The target is a GGDEF domain-containing protein from Halarsenatibacter silvermanii, and the sequence here may be only one domain of it. GGDEF domains are best known for making the bacterial messenger cyclic di-GMP. The binder is a 65-residue minibinder. Every structure and every binding outcome below is a computer prediction; nothing has been measured.

Target: MADIGKDIETSAEKSTEKLNKSGKDKLKTALSMEINRSMRADLSFTLMKIYLPQNLEQEEMRSVKDNITGKIRSIDQIYFLAENIYAFLLPLTDLEGSEVFLDKMKTIVEDNTSLEKESVEREFIIFPQDVVEEDNASPQKQSEYREKMIENIDLE

Starting binder: MLTAEERLEIYRETVRLWDEIRRLRRIENRTAEQDAEIERLKRARRRLIEMLGGKLNGKMRIPAQ

A model of the two together, with the target as the first chain:
Amino acid sequence: MADIGKDIETSAEKSTEKLNKSGKDKLKTALSMEINRSMRADLSFTLMKIYLPQNLEQEEMRSVKDNITGKIRSIDQIYFLAENIYAFLLPLTDLEGSEVFLDKMKTIVEDNTSLEKESVEREFIIFPQDVVEEDNASPQKQSEYREKMIENIDLE
Amino acid sequence: MLTAEERLEIYRETVRLWDEIRRLRRIENRTAEQDAEIERLKRARRRLIEMLGGKLNGKMRIPAQ
């Protein structure tokens, strides 16, 4: 009766019939789409990974996950790469915006665990300035930009 | 060997240079002097990227401040 809904446990998707995919595969697909969108709009977006210490209790980890999911923008996407590793696709987000987002995430972690903000580590890469050598992105290099972002943020 | 703080500072400068290049590129009727400035800024930015080890955003894990 509700079998389709049980296959999708996290962030909203376009359809509940989607087969369970690794967060990495879903993120790679979304990344391609966001590169295309951002090139057309001449805008920046941020891909950020956040690492939490693995010593958190399951209840704490769940509390952090729920609070992060409830507090990101509707246009933001969250991907669970591992129990303690979250990836965020943040449209319309430059360096200043990424720093604001990180501080919000650190505050959520501090508020919901015994961890200090310094326990949160991050990696990030910003399209286009971190992957485009020229001053303009080239549509012909779209796959190259995607692969560079994947490589620099260790998605494999 | 650069400290994490020094690396972040250099990275922020690469971003400022990229923004300035973009600002100049948006000028509709650029002079030859403005085009030359774009090229100078691109070279300066490449030098900063080389200081970071030739990789932009070389996996900077930055502790909370």

The site on the target is a strand running from Glu121 to Ile126, the loop after it (Pro128 to Asp135), and a nearby helix carrying Leu95, Glu96 and Glu99. It mixes greasy patches (Leu47, Leu95, Phe124, Ile126) with many acidic side chains. The binder covers it with its first helix, a little of its second, and a C-terminal loop and strand. Each mutant is compared with the incumbent, the best design so far, and its substitutions are carried forward only if it is predicted to bind better.

The first mutant changes Lys59 to Trp. Lys59 sits in the binder's C-terminal loop, packing on target Glu123 and Asp154 and forming a salt bridge with Asp154. The substitution is computed to be favorable, so Trp59 is carried forward. Trp59 now packs on Leu47, Lys49, Glu123, Phe124, Ile125 and Asn152, and its side chain hydrogen-bonds to the backbone of Asn152. A large aromatic ring probably uses this partly greasy surface better than a lysine does.

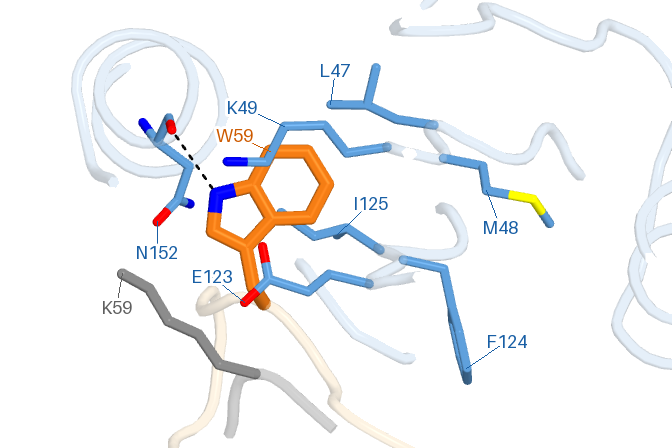
Lys59 to Trp, with the old side chain gray, the new one orange, and target residues including Leu47, Phe124 and Asn152 blue. In every panel, a dashed line is a polar contact in that particular model; the description keeps to bonds found in a majority of the models.

Next come two substitutions on helix 1, Leu8 to Tyr and Arg25 to Lys. Leu8 packs on target Leu95 and Glu99; Arg25 packs on Glu134 and forms a salt bridge with it. Predicted affinity is lower for the pair. Tyr8 hydrogen-bonds to Glu99 but no longer packs on Leu95, while Lys25 pairs with Asp135 instead. Losing a greasy contact at Leu95 may contribute, but the two changes can't be separated.

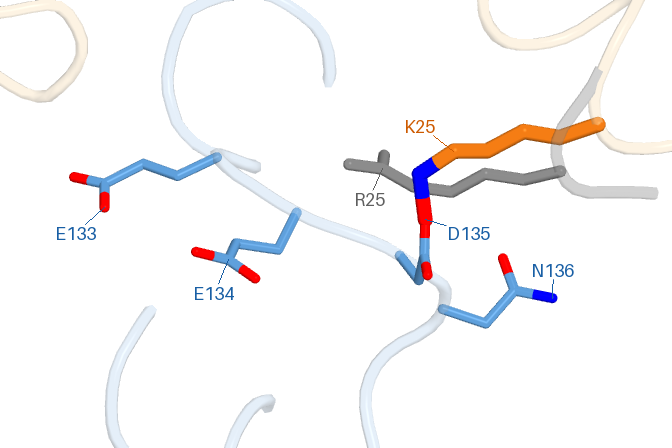
Arg25 to Lys, shown with target Glu133, Glu134, Asp135 and Asn136.

Another double mutant takes Asn57 to Arg and Ala64 to Tyr. Asn57 is well embedded: its backbone hydrogen-bonds with Asp130 and Asn152, its side chain bonds to the backbones of Tyr145 and Met149, and it packs on Val131, Lys148 and Met149. Ala64 only grazes Lys106 and Val120. Together the changes are predicted to be severely damaging. The model finds no dependable placement for the mutant, so there are no new contacts to read. Both new side chains are much bulkier, which may be the trouble, though neither can be singled out.

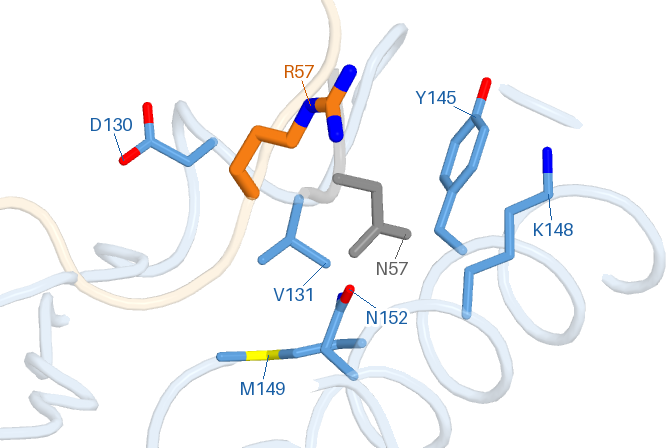
Asn57 to Arg, laid onto the earlier design's pose, with target Asp130, Val131, Met149 and neighbors.

Tyr11 to Leu changes the middle of helix 1. Tyr11 packs on Leu95, Phe124, Ile126 and Asp130, and hydrogen-bonds to Asp130. The substitution is expected to reduce affinity greatly, and the binding pose is no longer reliable. Leucine is greasy enough for the hydrophobic neighbors but has no hydroxyl for Asp130, a likely part of the loss.

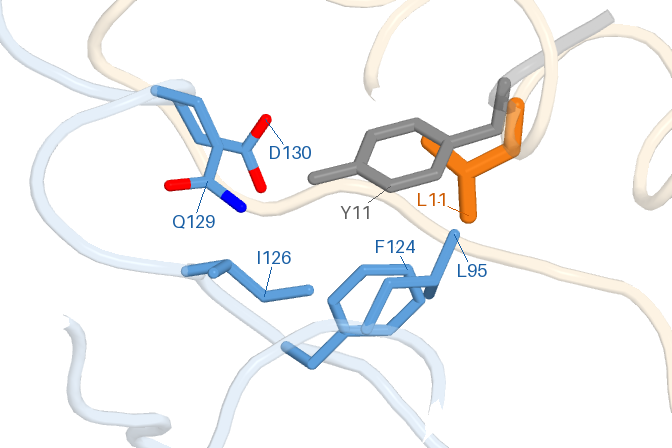
Tyr11 to Leu, with target Leu95, Phe124, Ile126, Gln129 and Asp130.

Ala64 to His returns to the C-terminal tail, where the alanine lightly touches Lys106 and Val120. This mutant is predicted to diminish binding, by a clear but not drastic margin. His64 makes only slight contact with Leu102 and Lys106. Elsewhere, Leu8 loses Leu95 and Tyr11 loses Ile126, though Arg12 gains a salt bridge with Glu99. The contacts don't say why histidine itself would cause this.

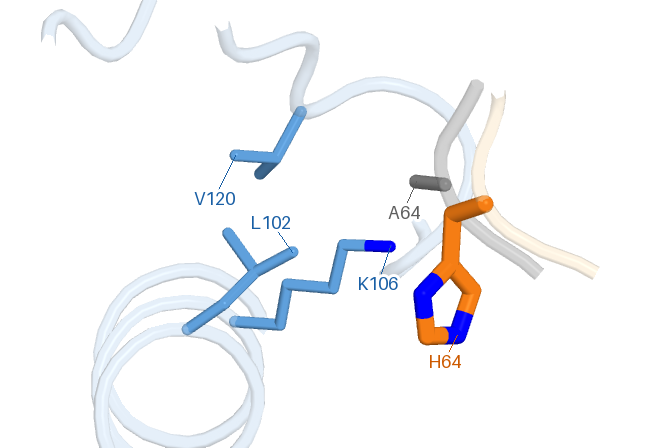
Ala64 to His, with target Leu102, Lys106 and Val120.

Ala64 to Leu tests a greasy side chain at the same spot, replacing the same light contacts. It is computed to be unfavorable, again plainly rather than hugely. Leu64 actually packs on more of the target (Leu102, Lys106 and Glu118), so the contacts don't explain the drop. More touching is not automatically better binding.

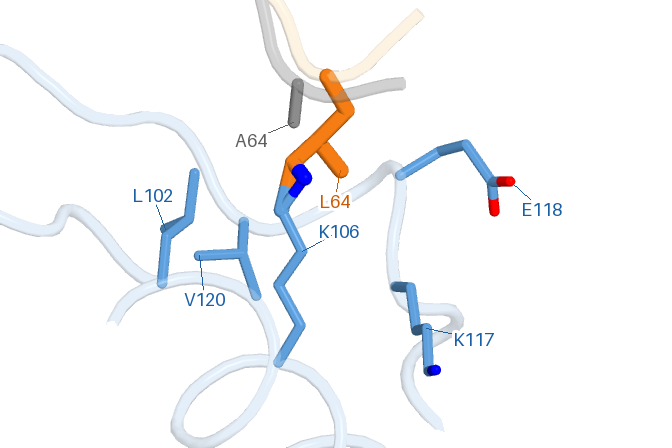
Ala64 to Leu, with target Leu102, Lys106, Lys117, Glu118 and Val120.

The next mutant pairs Asn57 to Leu with Gly58 to Thr. Asn57 has the hydrogen bonds and packing described above; Gly58 lightly touches Phe124, Ile125 and Asn152. The pair is predicted to be tolerated, with affinity about unchanged, so the incumbent stays. Leu57 packs on Val131, Val132 and Glu133, while Thr58 still makes only slight contact. Greasy packing on the two valines may offset the lost hydrogen bonds.

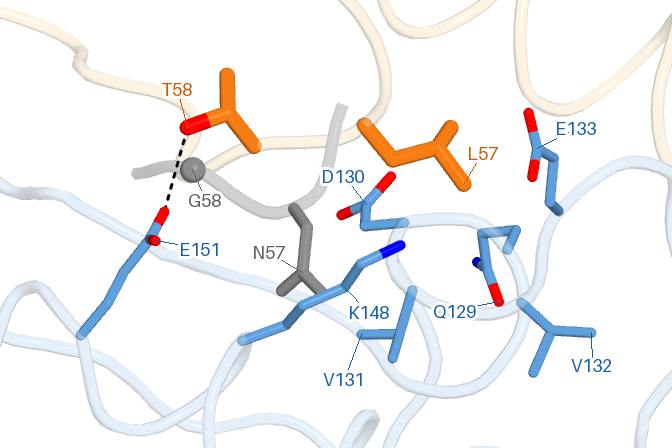
Asn57 to Leu and Gly58 to Thr, with target Asp130, Val131, Val132, Glu133 and neighbors.

Arg45 to Ile moves to helix 2. The Arg45 side chain hydrogen-bonds to the backbone of Gln129 and forms a salt bridge with Asp130. Predicted affinity is far lower, and the mutant has no trustworthy pose. Isoleucine can supply neither the charge nor the hydrogen bond, a sensible candidate for the cause.

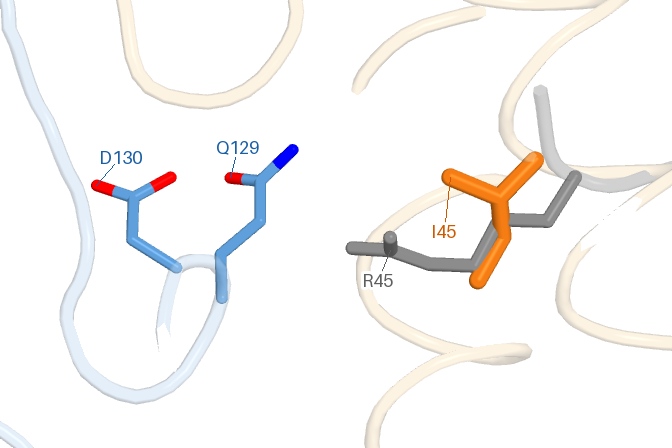
Arg45 to Ile, with target Gln129 and Asp130.

Tyr11 to Leu is then tried with Arg12 to Gln. Tyr11 has the contacts listed earlier, and Arg12 just brushes Leu95. The double mutant is predicted to be strongly damaging, and its placement can't be trusted. Tyr11 to Leu alone is already predicted to do great harm, so this says little about Gln12.

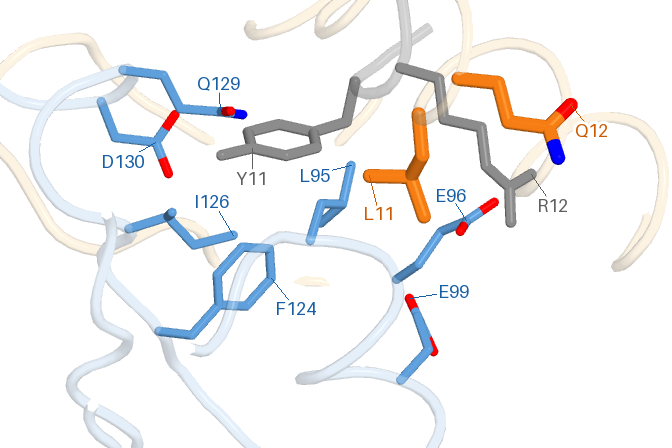
Tyr11 to Leu and Arg12 to Gln, with target Leu95, Glu96, Glu99, Asp130 and neighbors.

Another pair joins Arg12 to Tyr with Arg45 to Trp. Arg12 again only brushes Leu95, whereas Arg45 holds the Gln129 backbone and Asp130. Binding is predicted to diminish sharply, with no settled pose to inspect. Trp45, like Ile45, lacks the positive charge that suits Asp130, though Tyr12 may share the blame.

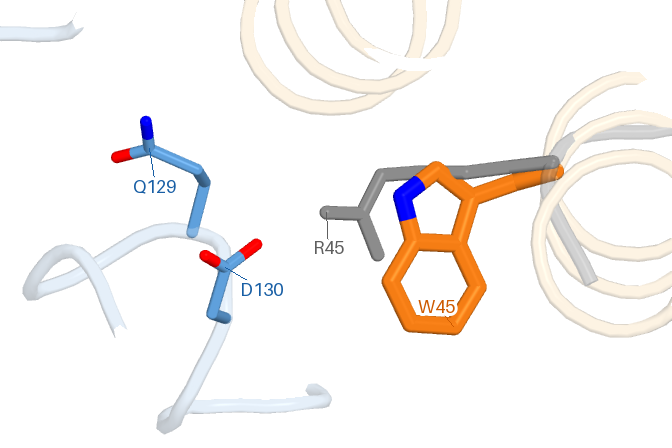
Arg45 to Trp, laid onto the earlier design's pose, with target Gln129 and Asp130.

Met60 to Tyr changes the binder's short strand, where Met60 pairs backbone to backbone with Phe124 and packs on it. The substitution is predicted to be advantageous, and Tyr60 joins Trp59 in the incumbent. Tyr60 keeps the backbone pairing and the Phe124 packing, and adds contact with Asp130. A broader aromatic side chain probably covers this edge more fully.

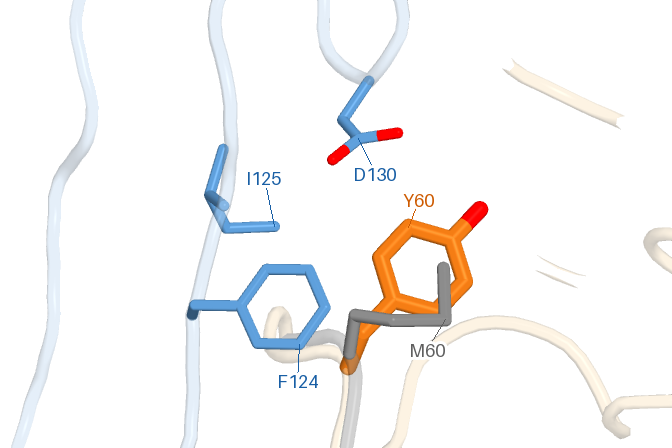
Met60 to Tyr, with target Phe124, Ile125 and Asp130.

Gly58 to Ile puts a bulky side chain in the loop, at a glycine that just touches Ile125. It is expected to reduce affinity by a large margin. Ile58 makes only slight contact with Phe124, Ile125 and Asn152. The contacts give no clear culprit; perhaps the added bulk fits this loop poorly.

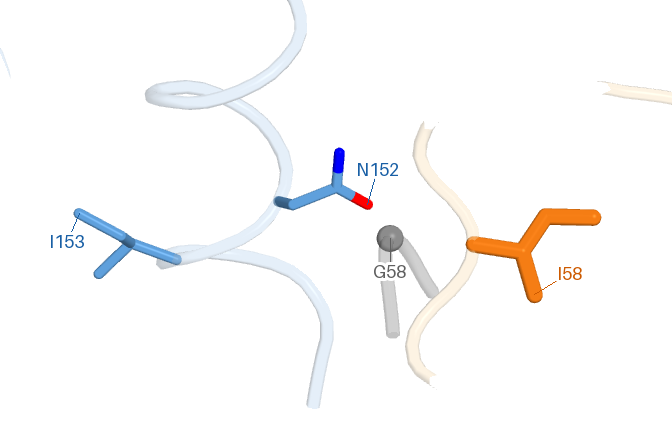
Gly58 to Ile, with target Asn152 and Ile153.

Next, Ile62 to Lys is combined with Ala64 to Ser. Ile62 packs on target Phe124, and Ala64 lightly touches Val120. The pair is computed to be highly unfavorable. The binder shifts on the target, Lys62 packs on Tyr51 instead, Ser64 has no steady contact, and Trp59 loses Leu47. Giving up a greasy contact on Phe124 for a charged side chain is a plausible factor, but Ser64 can't be ruled out.

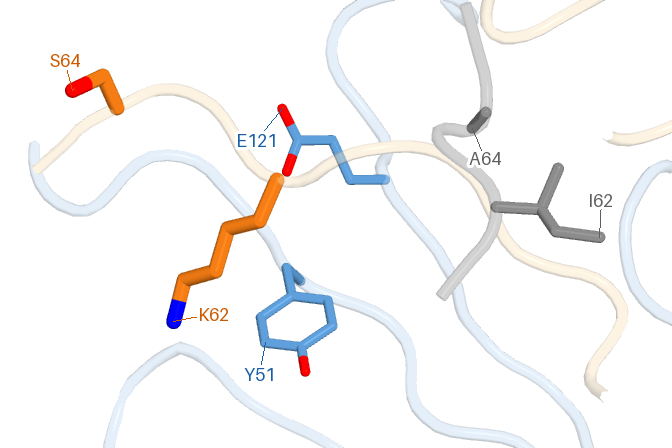
Ile62 to Lys and Ala64 to Ser, with the old binder laid onto the new pose and target Tyr51 and Glu121.

Arg25 to Glu and Arg61 to Leu remove two positive charges at once. Arg25 grazes Glu133 and Glu134; Arg61 forms a salt bridge with Glu121 and packs on Glu123. Predicted affinity is much lower, with no reliable pose. Losing positive charge against an acidic surface likely hurts, but the shares of the two changes are unknown.

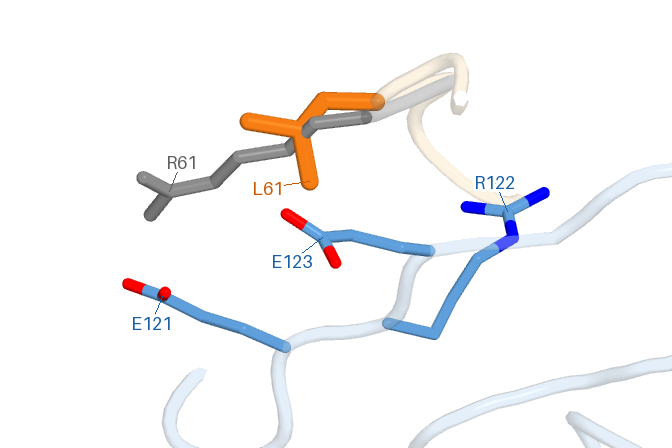
Arg61 to Leu, with target Glu121, Arg122 and Glu123.

Trp18 to Leu alters helix 1, where Trp18 packs on Pro128 and Gln129 and its side chain hydrogen-bonds to the backbone of Val132. The mutant is predicted to bind far more weakly. Leu18 keeps only Gln129, and Arg22 and Arg26 both lose their salt bridges with Asp42. The smaller, non-aromatic side chain probably covers too little of the loop.

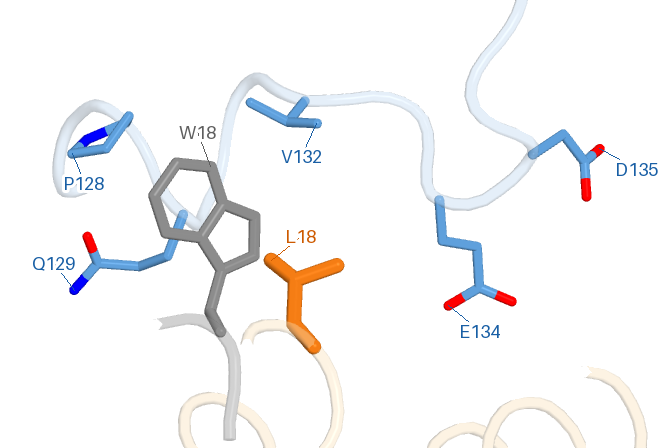
Trp18 to Leu, with target Pro128, Gln129, Val132, Glu134 and Asp135.

Also on helix 1, Val15 to Thr comes with Asp19 to Arg. Val15 packs on Gln129; Asp19 has no steady contact. Together they are predicted to boost binding, and both are carried forward. Thr15 packs on Leu95 and hydrogen-bonds to Gln129, while Arg19 forms salt bridges with Asp94 and Glu96. Swapping a negative charge for a positive one suits this acidic patch, though the pair was not split.

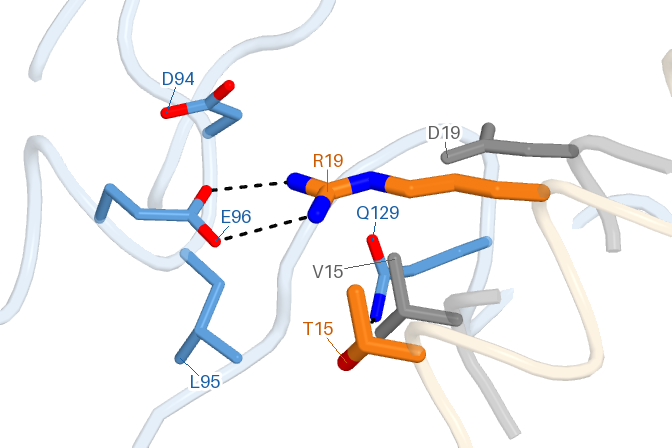
Val15 to Thr and Asp19 to Arg, with target Asp94, Leu95, Glu96 and Gln129.

Arg61 to Asn revisits the strand, where Arg61 has its salt bridge with Glu121 and packs on Glu123. The substitution is predicted to be damaging, to a moderate degree. Asn61 still packs on Glu123 but loses the salt bridge, as expected of a neutral side chain.

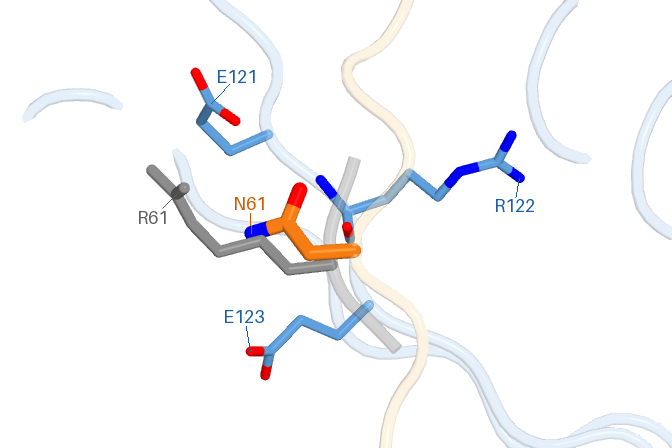
Arg61 to Asn, with target Glu121, Arg122 and Glu123.

The best design overall therefore carries Thr15, Arg19, Trp59 and Tyr60, and its predicted affinity is far higher than the starting binder's.

Final binder: MLTAEERLEIYRETTRLWREIRRLRRIENRTAEQDAEIERLKRARRRLIEMLGGKLNGWYRIPAQ

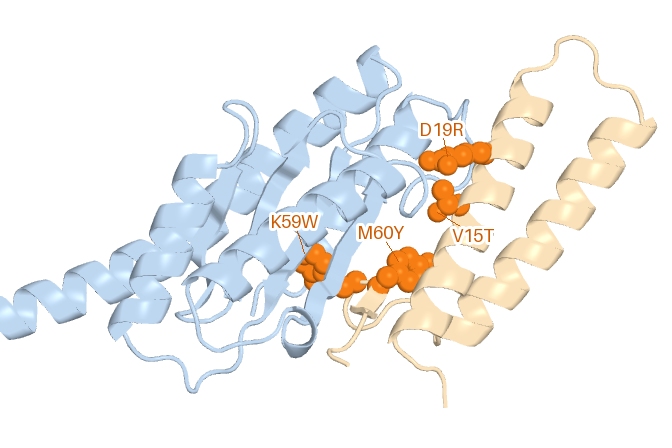
The whole final complex, target pale blue and binder pale orange, with the side chains that differ from the start as orange spheres.

So what does this target want? The predictions favor broad aromatics over the greasy surface around Phe124: Trp at 59 and Tyr at 60. They also favor keeping Tyr11, which combines greasy packing with a hydrogen bond to Asp130, and Trp18 against Pro128 and Gln129. Leucine is predicted to be a poor stand-in for either.

Around the aromatics, the site wants positive charge. Arg45 serves Gln129 and Asp130, and Arg61 serves Glu121; every replacement tried at either position is predicted to hurt, though some came with a second change. Arg19 looks useful beside Asp94 and Glu96, but its benefit can't be separated from Thr15's.

In the tail, keep Ala64: His and Leu are each predicted to be worse, and Tyr and Ser appear only in losing pairs. Avoid Ile at Gly58, although Thr there is tolerated alongside Leu57. Keeping Ile62 greasy also looks prudent, with the caveat that Lys62 was only tried with Ser64. In short, the predictions favor aromatics on the greasy patches, arginines facing the acids, and no extra bulk without a clear place for it.